The starting design is a nanobody that lies across the strands and neighbouring helices of an ArsR family transcriptional regulator from the TACK group. Every structure and binding effect described here is predicted by computation, not measured.

Target sequence: MNSELRERVLRELSKDEVLHVREILNRLNVPISALRQVLNEMVEEGLLERFSHGGYTFYRITAEGRSHLAGGASQGASSEAPDDEPSS

Starting nanobody: QVQLVESGGGLVQPRGSLRLSCAASGFTVSLQLMSWYRQAPGKEREMVSTIYSRSGSTNYSDSVKGRFTISRDNAKNTVYLHMNSLKPEDTAVYYCNALSRDGDPWGQGTQVTVSS

A model of the two together, with the target as the first chain:
């Protein structure tokens, strides 16, 4: 339920990077209450940034958010390996 | 060193037309979310129209939908607001803004006055 909506949000914000909340609603065609809940959670998790400009609320995808869209960083990855792993 | 310069405002009769221009320097308009806002005397600034960077999708406020068209000319690095069927309620200072950088200042805008 919310995981499907979260993935859709990440996809749209990967296309245009910054979206007004009304544009996200228009693209996803979901109830605003469901969208607001998911957006709040994603901001708290660091997948999105929320900010105001000109009196309007916008969302921007973060690097962590983009990483989640690319198939999840935890799939098949070694959690013990240091970040300086030399292999490409 | 980002600059946005609005122009094209003026005094116009009801049901008239105007084209506003927003010339940008220091960044590429097609890579940014670009918006037109307006502020009438004693009112809060409101978003009028937006063109999204990659998709080129456009949005309009309900008050201008069907009458205004946002567009961009990448060769001139310029965004336009084509305003048709103007009403006295459209009287305001119009501002262009790029939502790619936090804290960018608003310019002076361009005054549009629709006579009653």
């Amino acid at each position: 339920m919310n995981s499907e909506l979260r993935e859709r949000v990440l996809r749209e914000l990967s296309k245009d990077e910054v979206l007004h909340v009304r544009e996200i609603l228009n693209r996803l065609n979901v109830p605003i209450s469901a969208l607001r809940q998911v957006l709040n959670e994603m901001v708290e998790e660091g997948l999105l940034e929320r900010f105001s400009h000109g009196g309007y609320t916008f969302y921007r995808i973060t690097a962590e958010g983009r990483s989640h869209l690319a198939g999840g960083a935890s799939q098949g990855a070694s959690s013990e390996a240091p970040d300086d792993e030399p292999s490409s | 060193q980002v600059q946005l310069v609005e122009s094209g405002g003026g005094l116009v009769q009801p049901r008239g037309s105007l084209r506003l221009s927003c010339a940008a320097s220091g960044f590429t308009v097609s890579l940014q979310l670009m918006s037109w806002y307006r502020q009438a005397p004693g009112k809060e600034r409101e978003m009028v129209s937006t063109i999204y960077s990659r998709s080129g999708s456009t949005n309009y406020s309900d008050s201008v939908k069907g009458r205004f068209t946002i567009s961009r000319d990448n060769a001139k690095n310029t965004v336009y607001l084509h305003m048709n069927s103007l009403k006295p309620e459209d009287t305001a200072v119009y501002y262009c803004n790029a939502l790619s950088r936090d804290g960018d200042p608003w310019g002076q805008g361009t005054q549009v006055t629709v006579s009653s």

Numbering is sequential along each chain, not by an antibody scheme. The nanobody's CDR2 meets a charged patch, where its Tyr52 rests on target Leu19 and Glu23 and its Ser55 hydrogen-bonds to target Asp16. Nanobody Leu33 and Leu99 cover a largely hydrophobic patch around target Val18 and Phe58, while the framework meets the target's turn from His53 to Tyr56. All edits are to the nanobody.

## Variant 1: positions 33, 59 and 99

Problem: Leu33 contacts target Val18 and Phe58, Leu99 contacts these plus Phe51 and His53, and Asn59 hydrogen-bonds to target Glu23. What does Leu33→Trp + Asn59→Asp + Leu99→Phe do?

Solution: Predicted affinity decreases, so the starting design stays. No reliable pose emerges, but the rings may crowd the hydrophobic patch, and aspartate may repel target Glu23.

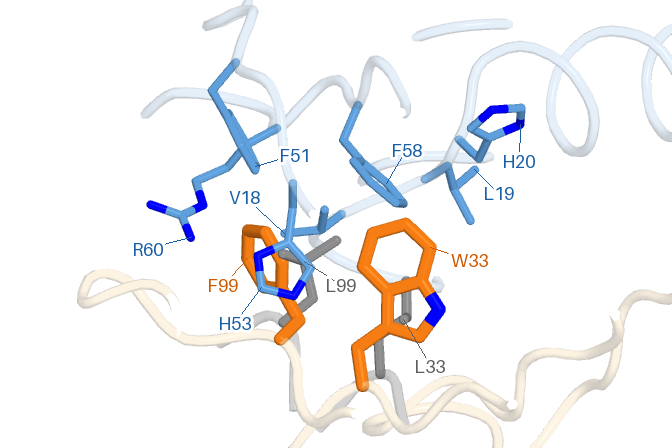
Leu99→Phe and Leu33→Trp, with old side chains gray, new ones orange, and target residues, including Val18, Phe51 and Phe58, blue. Here and below, any dashes link polar atoms that lie close in one sampled model; some don't hold up in repeat predictions, and the text doesn't count them.

## Variant 2: positions 59 and 104

Problem: Asn59 hydrogen-bonds to target Glu23, while Asp104 in CDR3 has no lasting contact. How does Asn59→Ala + Asp104→Asn fare?

Solution: Predicted affinity increases, making this the best design so far. Ala59 only grazes target Glu23, but Asn104 now rests against target His53. The neutral amide may suit that ring better than a carboxylate, though either edit could be responsible.

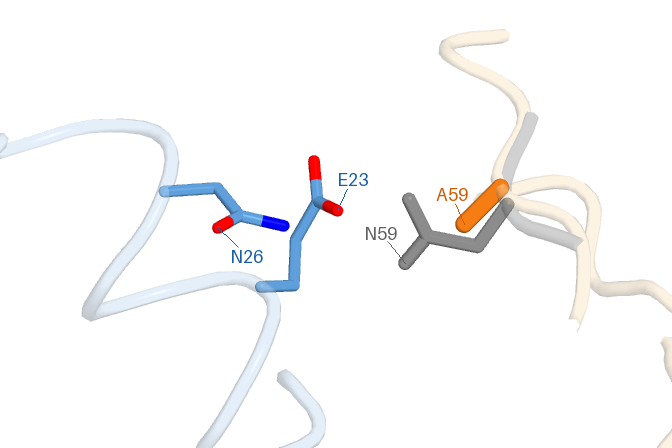
Asn59→Ala beside target Glu23 and Asn26.

## Variant 3: positions 52 and 99

Problem: Tyr52 lies against target Asp16, Leu19 and Glu23, and Leu99 sits in the hydrophobic patch. What follows from Tyr52→Arg + Leu99→Ala?

Solution: By the model, this variant is far less likely to bind than the best design so far, and it is dropped. Its placement is uncertain. Losing a ring and trimming a leucine probably removes packing from both patches.

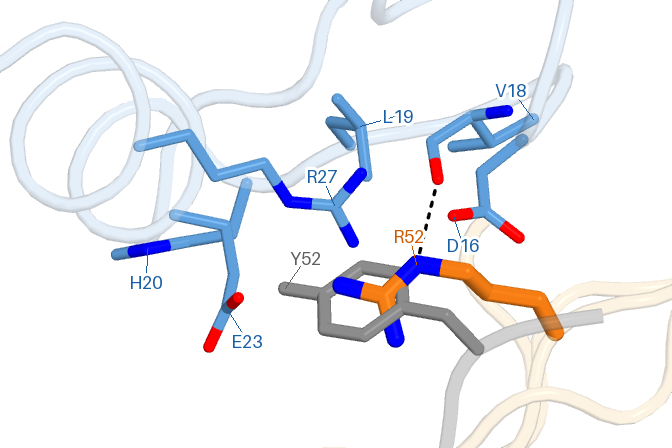
Tyr52→Arg near target Asp16, Leu19 and Glu23.

## Variant 4: positions 53, 55 and 56

Problem: Ser53 hydrogen-bonds to the backbone of target Asp16, Ser55 also bonds to that residue, and Gly56 brushes it. What happens with Ser53→Lys + Ser55→Lys + Gly56→Asp?

Solution: The predicted effect is strongly negative, with no dependable pose, and the edits are discarded. Lysine complements aspartate in charge, but this CDR2 turn probably needs small residues to approach closely.

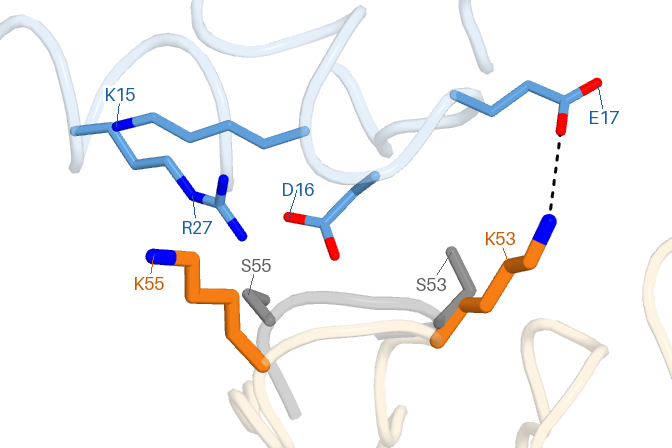
Ser53→Lys and Ser55→Lys near target Lys15, Asp16 and Glu17.

## Variant 5: positions 31, 32 and 54

Problem: Leu31 and Gln32 in CDR1 make no stable contact. Arg54 leans on target Lys15, and its backbone bonds to target Asp16. What does Leu31→Ile + Gln32→Trp + Arg54→Lys bring?

Solution: Predicted affinity increases greatly, and this becomes the best design so far. Trp32 lies against target Glu17, Val18 and Arg60 and hydrogen-bonds to that glutamate. Ile31 stays free, and Lys54 keeps only the contact with target Lys15.

Elsewhere, nanobody Tyr52 gains a hydrogen bond to the backbone of target His20, and nanobody Ser57 gains one to target Arg27. The nanobody's Leu33 and Leu99 leave target Val18, and its Ser53 loses the bond to target Asp16. Tryptophan's broad ring and NH donor plausibly explain the gain, but the edits are not tested separately.

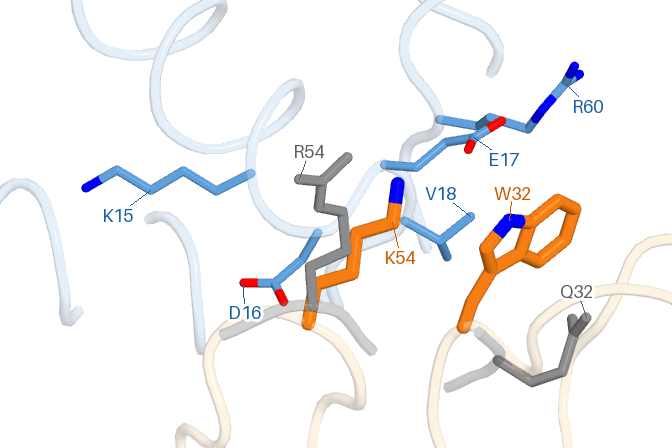
Arg54→Lys and Gln32→Trp with target Lys15, Glu17, Val18 and Arg60.

## Variant 6: positions 53 and 55

Problem: Ser53 now only skims target Asp16, while Ser55 bonds to it through both backbone and side chain. How does Ser53→Asn + Ser55→Asn compare?

Solution: Predicted affinity decreases sharply, so the serines stay. Asn53 has no regular partner, and Asn55 rests on target Lys15 without the bonds to Asp16. Asparagine is polar too, but it seems too long for this geometry.

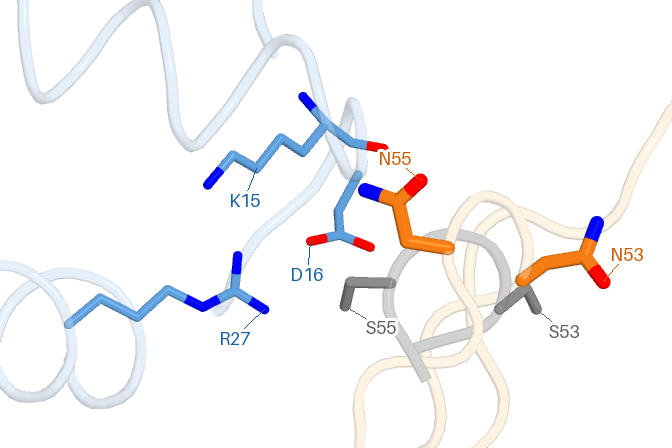
Ser55→Asn and Ser53→Asn beside target Lys15 and Asp16.

## Variant 7: positions 52 and 101

Problem: Tyr52 covers target Leu19 and bonds to the backbone of target His20. Arg101 in CDR3 forms a salt bridge with target Glu17, close to the like charge of target Arg60. What comes of Tyr52→Lys + Arg101→Tyr?

Solution: The model finds binding much less likely and settles on no clear pose. Neither edit is kept. Giving up both the ring at 52 and the salt bridge probably outweighs any relief from repulsion.

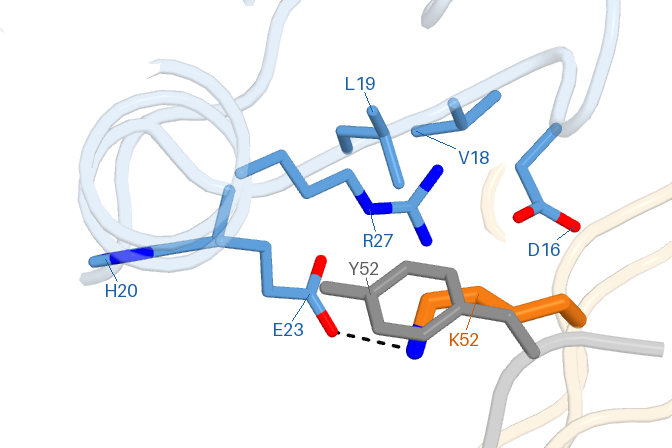
Tyr52→Lys near target Leu19, His20 and Glu23.

## Variant 8: positions 32, 52 and 55

Problem: Trp32 spans target Glu17, Val18 and Arg60, while Tyr52 and Ser55 both engage target Asp16. What is the effect of Trp32→Ile + Tyr52→Asp + Ser55→Asp?

Solution: A large decrease in predicted affinity rules it out. No trustworthy pose is found, but the new carboxylates would likely face target Asp16 and Glu23, and both aromatic rings are gone.

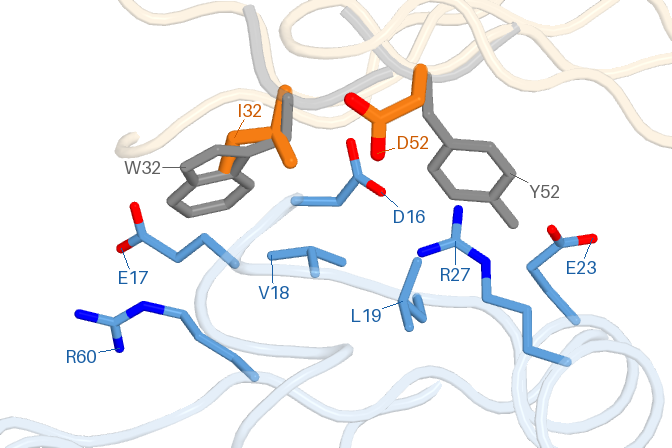
Tyr52→Asp and Trp32→Ile, laid onto the earlier design's pose, with target Asp16, Glu17 and Glu23.

## Variant 9: positions 55 and 99

Problem: Ser55 bonds to target Asp16, and Leu99 nestles among target Phe51, His53 and Phe58. Where does Ser55→Met + Leu99→Trp lead?

Solution: The predicted effect is heavily negative, and the variant, which cannot be placed with confidence, is set aside. Methionine lacks serine's hydroxyl, and tryptophan may overfill the leucine's space.

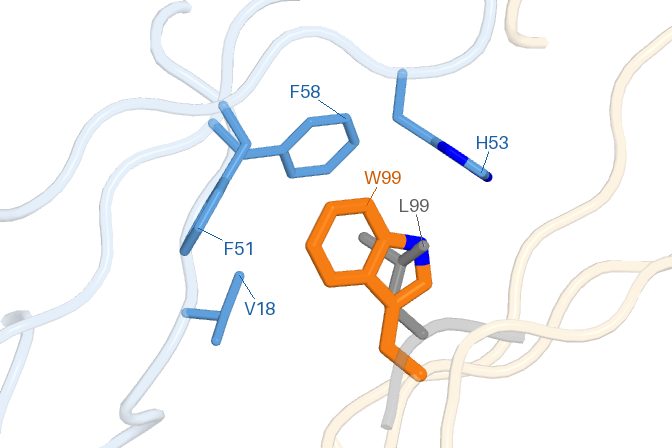
Leu99→Trp among target Val18, Phe51, His53 and Phe58.

## Variant 10: positions 52 and 97

Problem: Tyr52 touches target Asp16, Leu19 and Glu23. Asn97 in CDR3 lies against target His53 and hydrogen-bonds to it. What does Tyr52→Glu + Asn97→Leu do?

Solution: Binding is far less likely, by the model, and the best design so far stands. The pose is unresolved. Glutamate may be repelled by the target's acids, and leucine's side chain cannot hydrogen-bond.

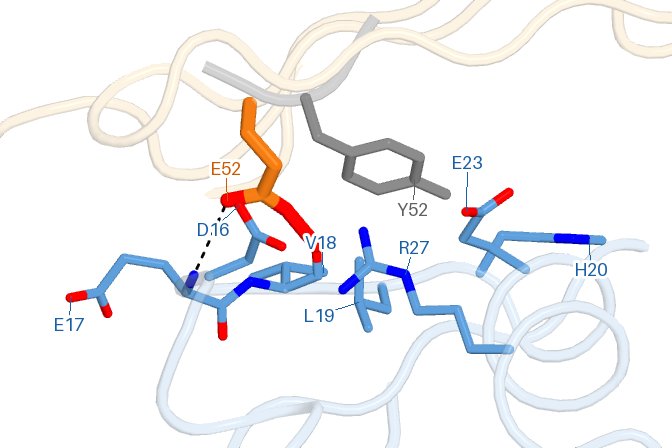
Tyr52→Glu near target Asp16, Leu19 and Glu23.

## Variant 11: positions 52, 54 and 97

Problem: Tyr52 spreads over target Asp16, Leu19 and Glu23, Lys54 meets target Lys15, and Asn97 bonds to target His53. How does Tyr52→Gln + Lys54→Gln + Asn97→Ser fare?

Solution: Predicted affinity decreases steeply, and nothing carries forward. Gln52 touches target Asp16 and bonds to the Val18 backbone but loses Leu19, His20 and Glu23. Gln54 makes only glancing contact, Ser57 loses target Arg27, and Ser97 keeps a hydrogen bond without the packing. Small gains in the framework apparently cannot offset the thinner interface.

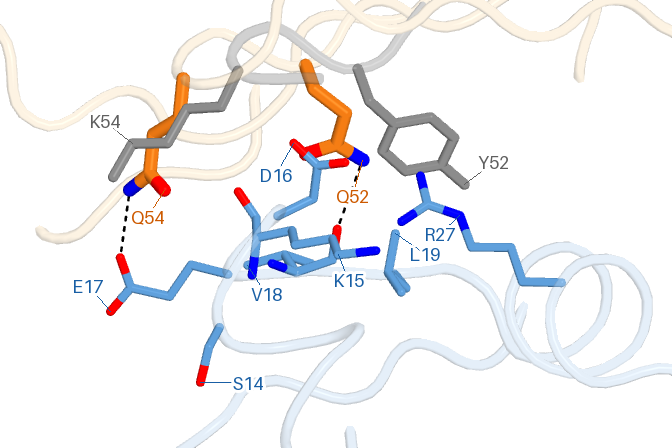
Tyr52→Gln and Lys54→Gln with target Lys15, Asp16, Val18 and Leu19.

## Variant 12: positions 52, 57 and 101

Problem: Tyr52 bonds to the backbone of target His20, Ser57 bonds to target Arg27, and Arg101 pairs with target Glu17. What follows from Tyr52→Trp + Ser57→Asp + Arg101→Gln?

Solution: The predicted effect is large and negative, so the edits are dropped. Trp52 packs much as tyrosine does but bonds to the backbone of target Val18 instead. Asp57 forms a salt bridge with target Arg27 yet sits near target Asp16, and Gln101 disengages. That repulsion and the lost pairing may cost more than the new bridge returns.

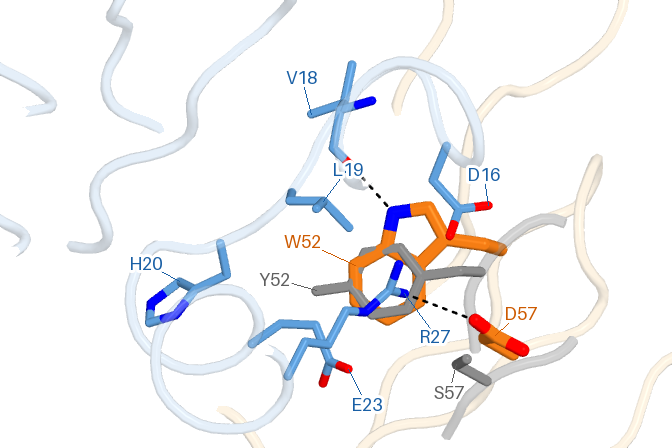
Tyr52→Trp and Ser57→Asp with target Asp16, Val18 and Arg27.

## Variant 13: positions 32, 101 and 104

Problem: Trp32 and Arg101 both engage target Glu17 near target Arg60, and Asn104 rests on target His53. What happens with Trp32→Met + Arg101→Glu + Asn104→Ser?

Solution: The variant is much less likely to bind, by the model, and is not kept. Met32 finds no steady partner, Glu101 only grazes target Arg60, and Ser104 hardly reaches target His53. The nanobody's leucines regain target Val18, but its bonds to target His20 and Arg27 disappear. Releasing target Glu17 is a likely part of the cost.

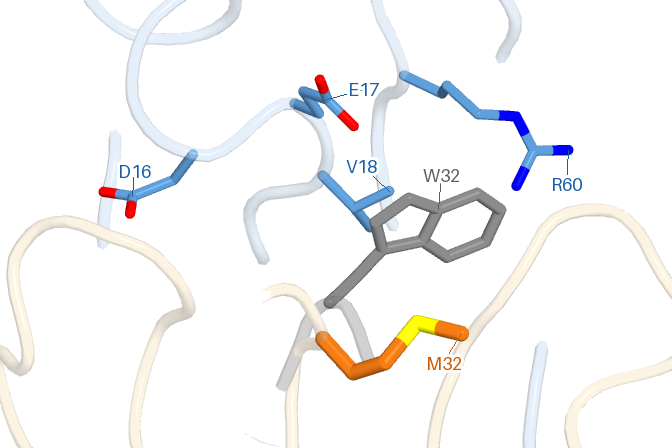
Trp32→Met beside target Glu17, Val18 and Arg60.

## Variant 14: positions 99 and 101

Problem: Leu99 contacts target Phe51, His53 and Phe58, and Arg101 pairs with target Glu17. What does Leu99→Ala + Arg101→Met bring?

Solution: Predicted affinity decreases greatly, leaving the best design so far unchanged. Ala99 no longer reaches target Phe51, and Met101 makes no lasting contact. Although some contacts return elsewhere, the unedited Trp32 loses target Glu17 and Val18, which suggests that CDR3 helps position it.

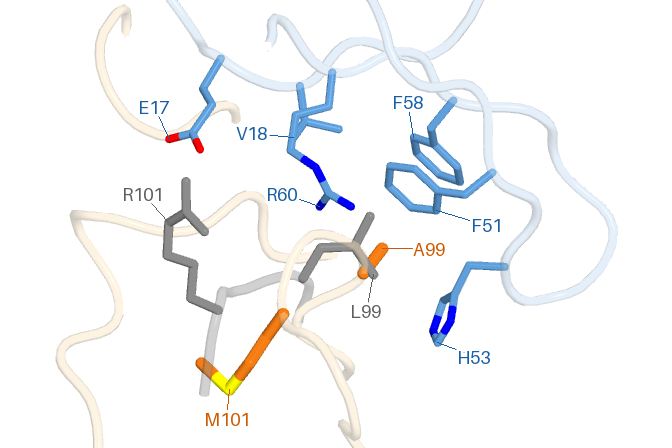
Leu99→Ala and Arg101→Met with target Glu17, Phe51, Phe58 and Arg60.

## Variant 15: positions 52, 54 and 104

Problem: Tyr52 lies against target Asp16, Leu19 and Glu23, Lys54 against target Lys15, and Asn104 against target His53. How does Tyr52→Glu + Lys54→Arg + Asn104→Ser compare?

Solution: It is discarded, with a strongly negative predicted effect and no convincing pose. An acid at 52 is again a reasonable suspect, though the other edits may contribute.

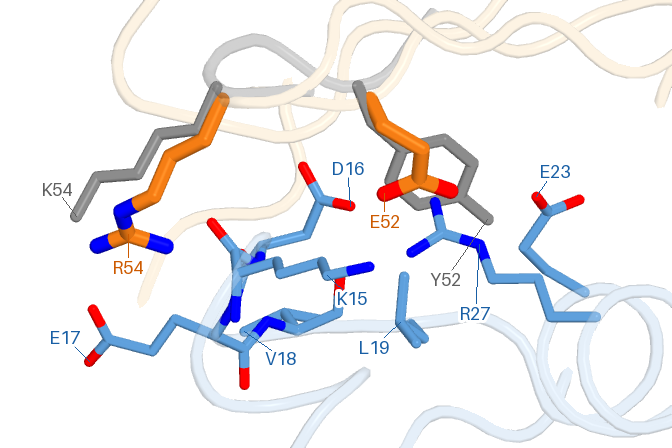
Tyr52→Glu and Lys54→Arg, laid onto the earlier design's pose, with target Lys15, Asp16 and Glu23.

## Variant 16: positions 32, 54 and 104

Problem: Trp32 covers target Glu17, Val18 and Arg60, Lys54 touches target Lys15, and Asn104 touches target His53. What comes of restoring the starting residues with Trp32→Gln + Lys54→Arg + Asn104→Asp?

Solution: By the model, binding becomes far less likely, and the reversal is not adopted. Gln32 and Asp104 lose steady contact, while the backbone of Arg54 regains target Asp16. The bonds to target His20 and Arg27 vanish, as in variant 13, so Trp32 or Asn104 may influence how CDR2 sits.

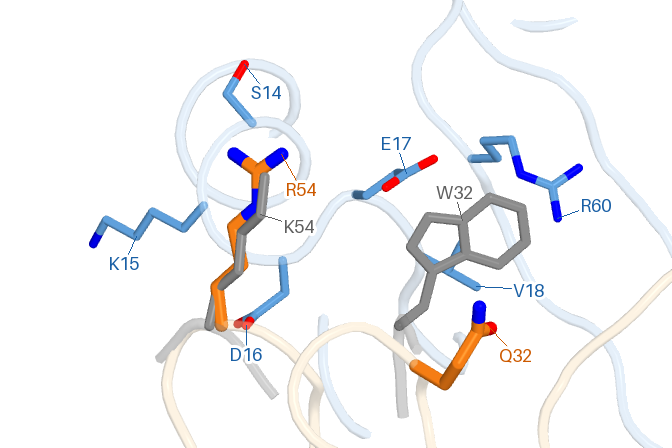
Lys54→Arg and Trp32→Gln with target Lys15, Asp16, Glu17 and Arg60.

## Variant 17: positions 57 and 99

Problem: Ser57 hydrogen-bonds to target Arg27, and Leu99 sits among target Phe51, His53 and Phe58. What is the effect of Ser57→His + Leu99→Phe?

Solution: Predicted affinity decreases sharply, and both edits are dropped. His57 merely brushes target Glu23 and Arg27, while Phe99 keeps the leucine's partners and adds target Val18. The lost hydrogen bond may matter, as the contacts reveal no penalty for phenylalanine.

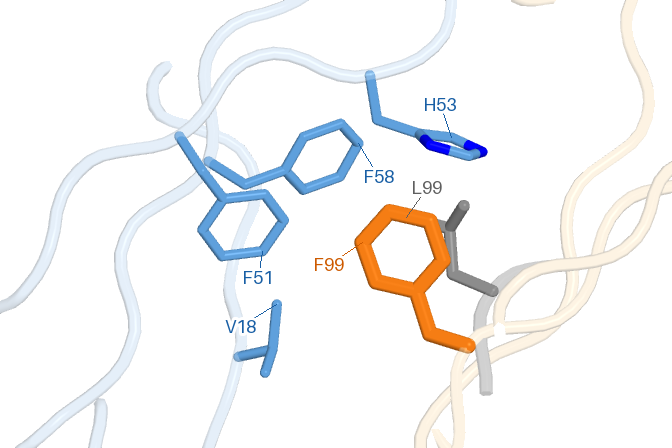
Leu99→Phe among target Val18, Phe51, His53 and Phe58.

## Variant 18: positions 32, 52 and 104

Problem: Trp32 bonds to target Glu17, Tyr52 bonds to the backbone of target His20, and Asn104 meets target His53. Where does Trp32→Tyr + Tyr52→Arg + Asn104→Asp lead?

Solution: The predicted effect is very negative, so the best design so far holds. Without a reliable pose the cause is uncertain, but arginine may substitute poorly for a ring over target Leu19, and tyrosine may not reproduce tryptophan's fit.

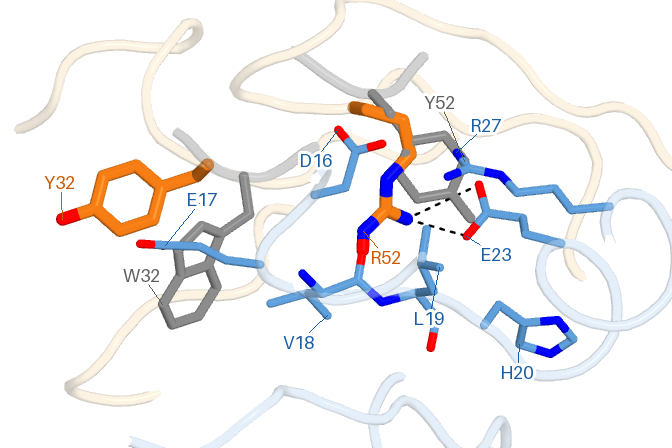
Tyr52→Arg and Trp32→Tyr with target Glu17, Leu19, His20 and Glu23.

## Variant 19: positions 54, 99 and 104

Problem: Lys54 leans on target Lys15, Leu99 on target Phe51, His53 and Phe58, and Asn104 on target His53. What does Lys54→Asn + Leu99→Thr + Asn104→Gly do?

Solution: Predicted affinity decreases greatly, and the edits are not kept. Asn54 gains hydrogen bonds to target Lys15 and Asp16, but Thr99 loses target Phe58 and Gly104 scarcely meets target His53. Nanobody Trp32 again leaves target Glu17 and Val18, as in variant 14, so a smaller residue at 99 may unsettle it.

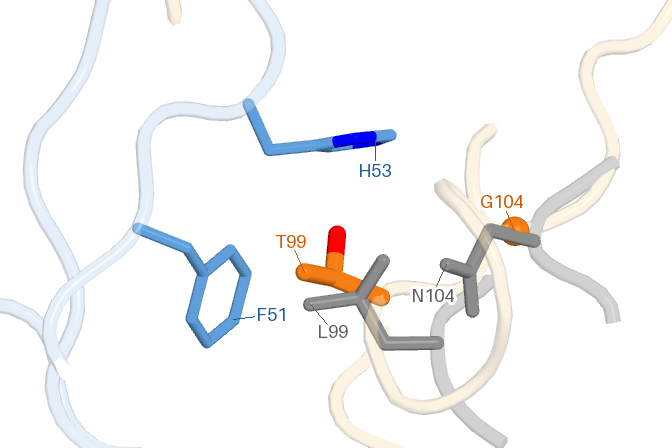
Leu99→Thr and Asn104→Gly near target Phe51 and His53, with the old binder laid onto the new pose.

## The resulting design

The overall best is variant 5, which carries Leu31→Ile + Gln32→Trp + Arg54→Lys + Asn59→Ala + Asp104→Asn. Its interface is modelled with confidence, and its predicted affinity is far above that of the starting design.

Final sequence: QVQLVESGGGLVQPRGSLRLSCAASGFTVSIWLMSWYRQAPGKEREMVSTIYSKSGSTAYSDSVKGRFTISRDNAKNTVYLHMNSLKPEDTAVYYCNALSRDGNPWGQGTQVTVSS

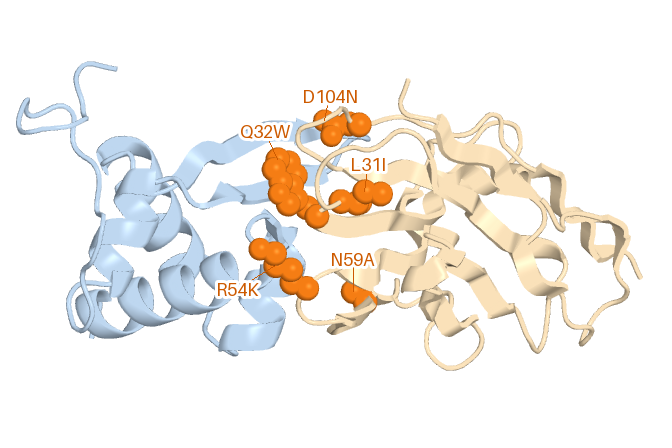
The whole final complex, with the target pale blue, the binder pale orange, and side chains that differ from the start as orange spheres.

## What does this target want from a binder?

Every variant combines edits, so preferences at single positions are inferences. On the charged patch, the predictions favor rings that both pack and hydrogen-bond: nanobody Trp32 against target Glu17, Val18 and Arg60, and nanobody Tyr52 over target Leu19, reaching the His20 backbone. They also favor small hydroxyl side chains at binder positions 55 and 57, facing target Asp16 and Arg27, and arginine at 101, facing target Glu17.

On the strands, they favor a medium aliphatic residue, nanobody Leu99, among target Phe51, His53 and Phe58. Neutral amides at binder positions 97 and 104 suit target His53. The framework's Tyr37, Met47 and Trp106 hold the target's turn, though no edit tests them.

The predictions argue against replacing the rings at binder positions 32 and 52, putting either charge at 52, lengthening the serines of CDR2, and shrinking or enlarging Leu99. An extra salt bridge or hydrogen bond is not expected to help when it comes at the expense of these contacts.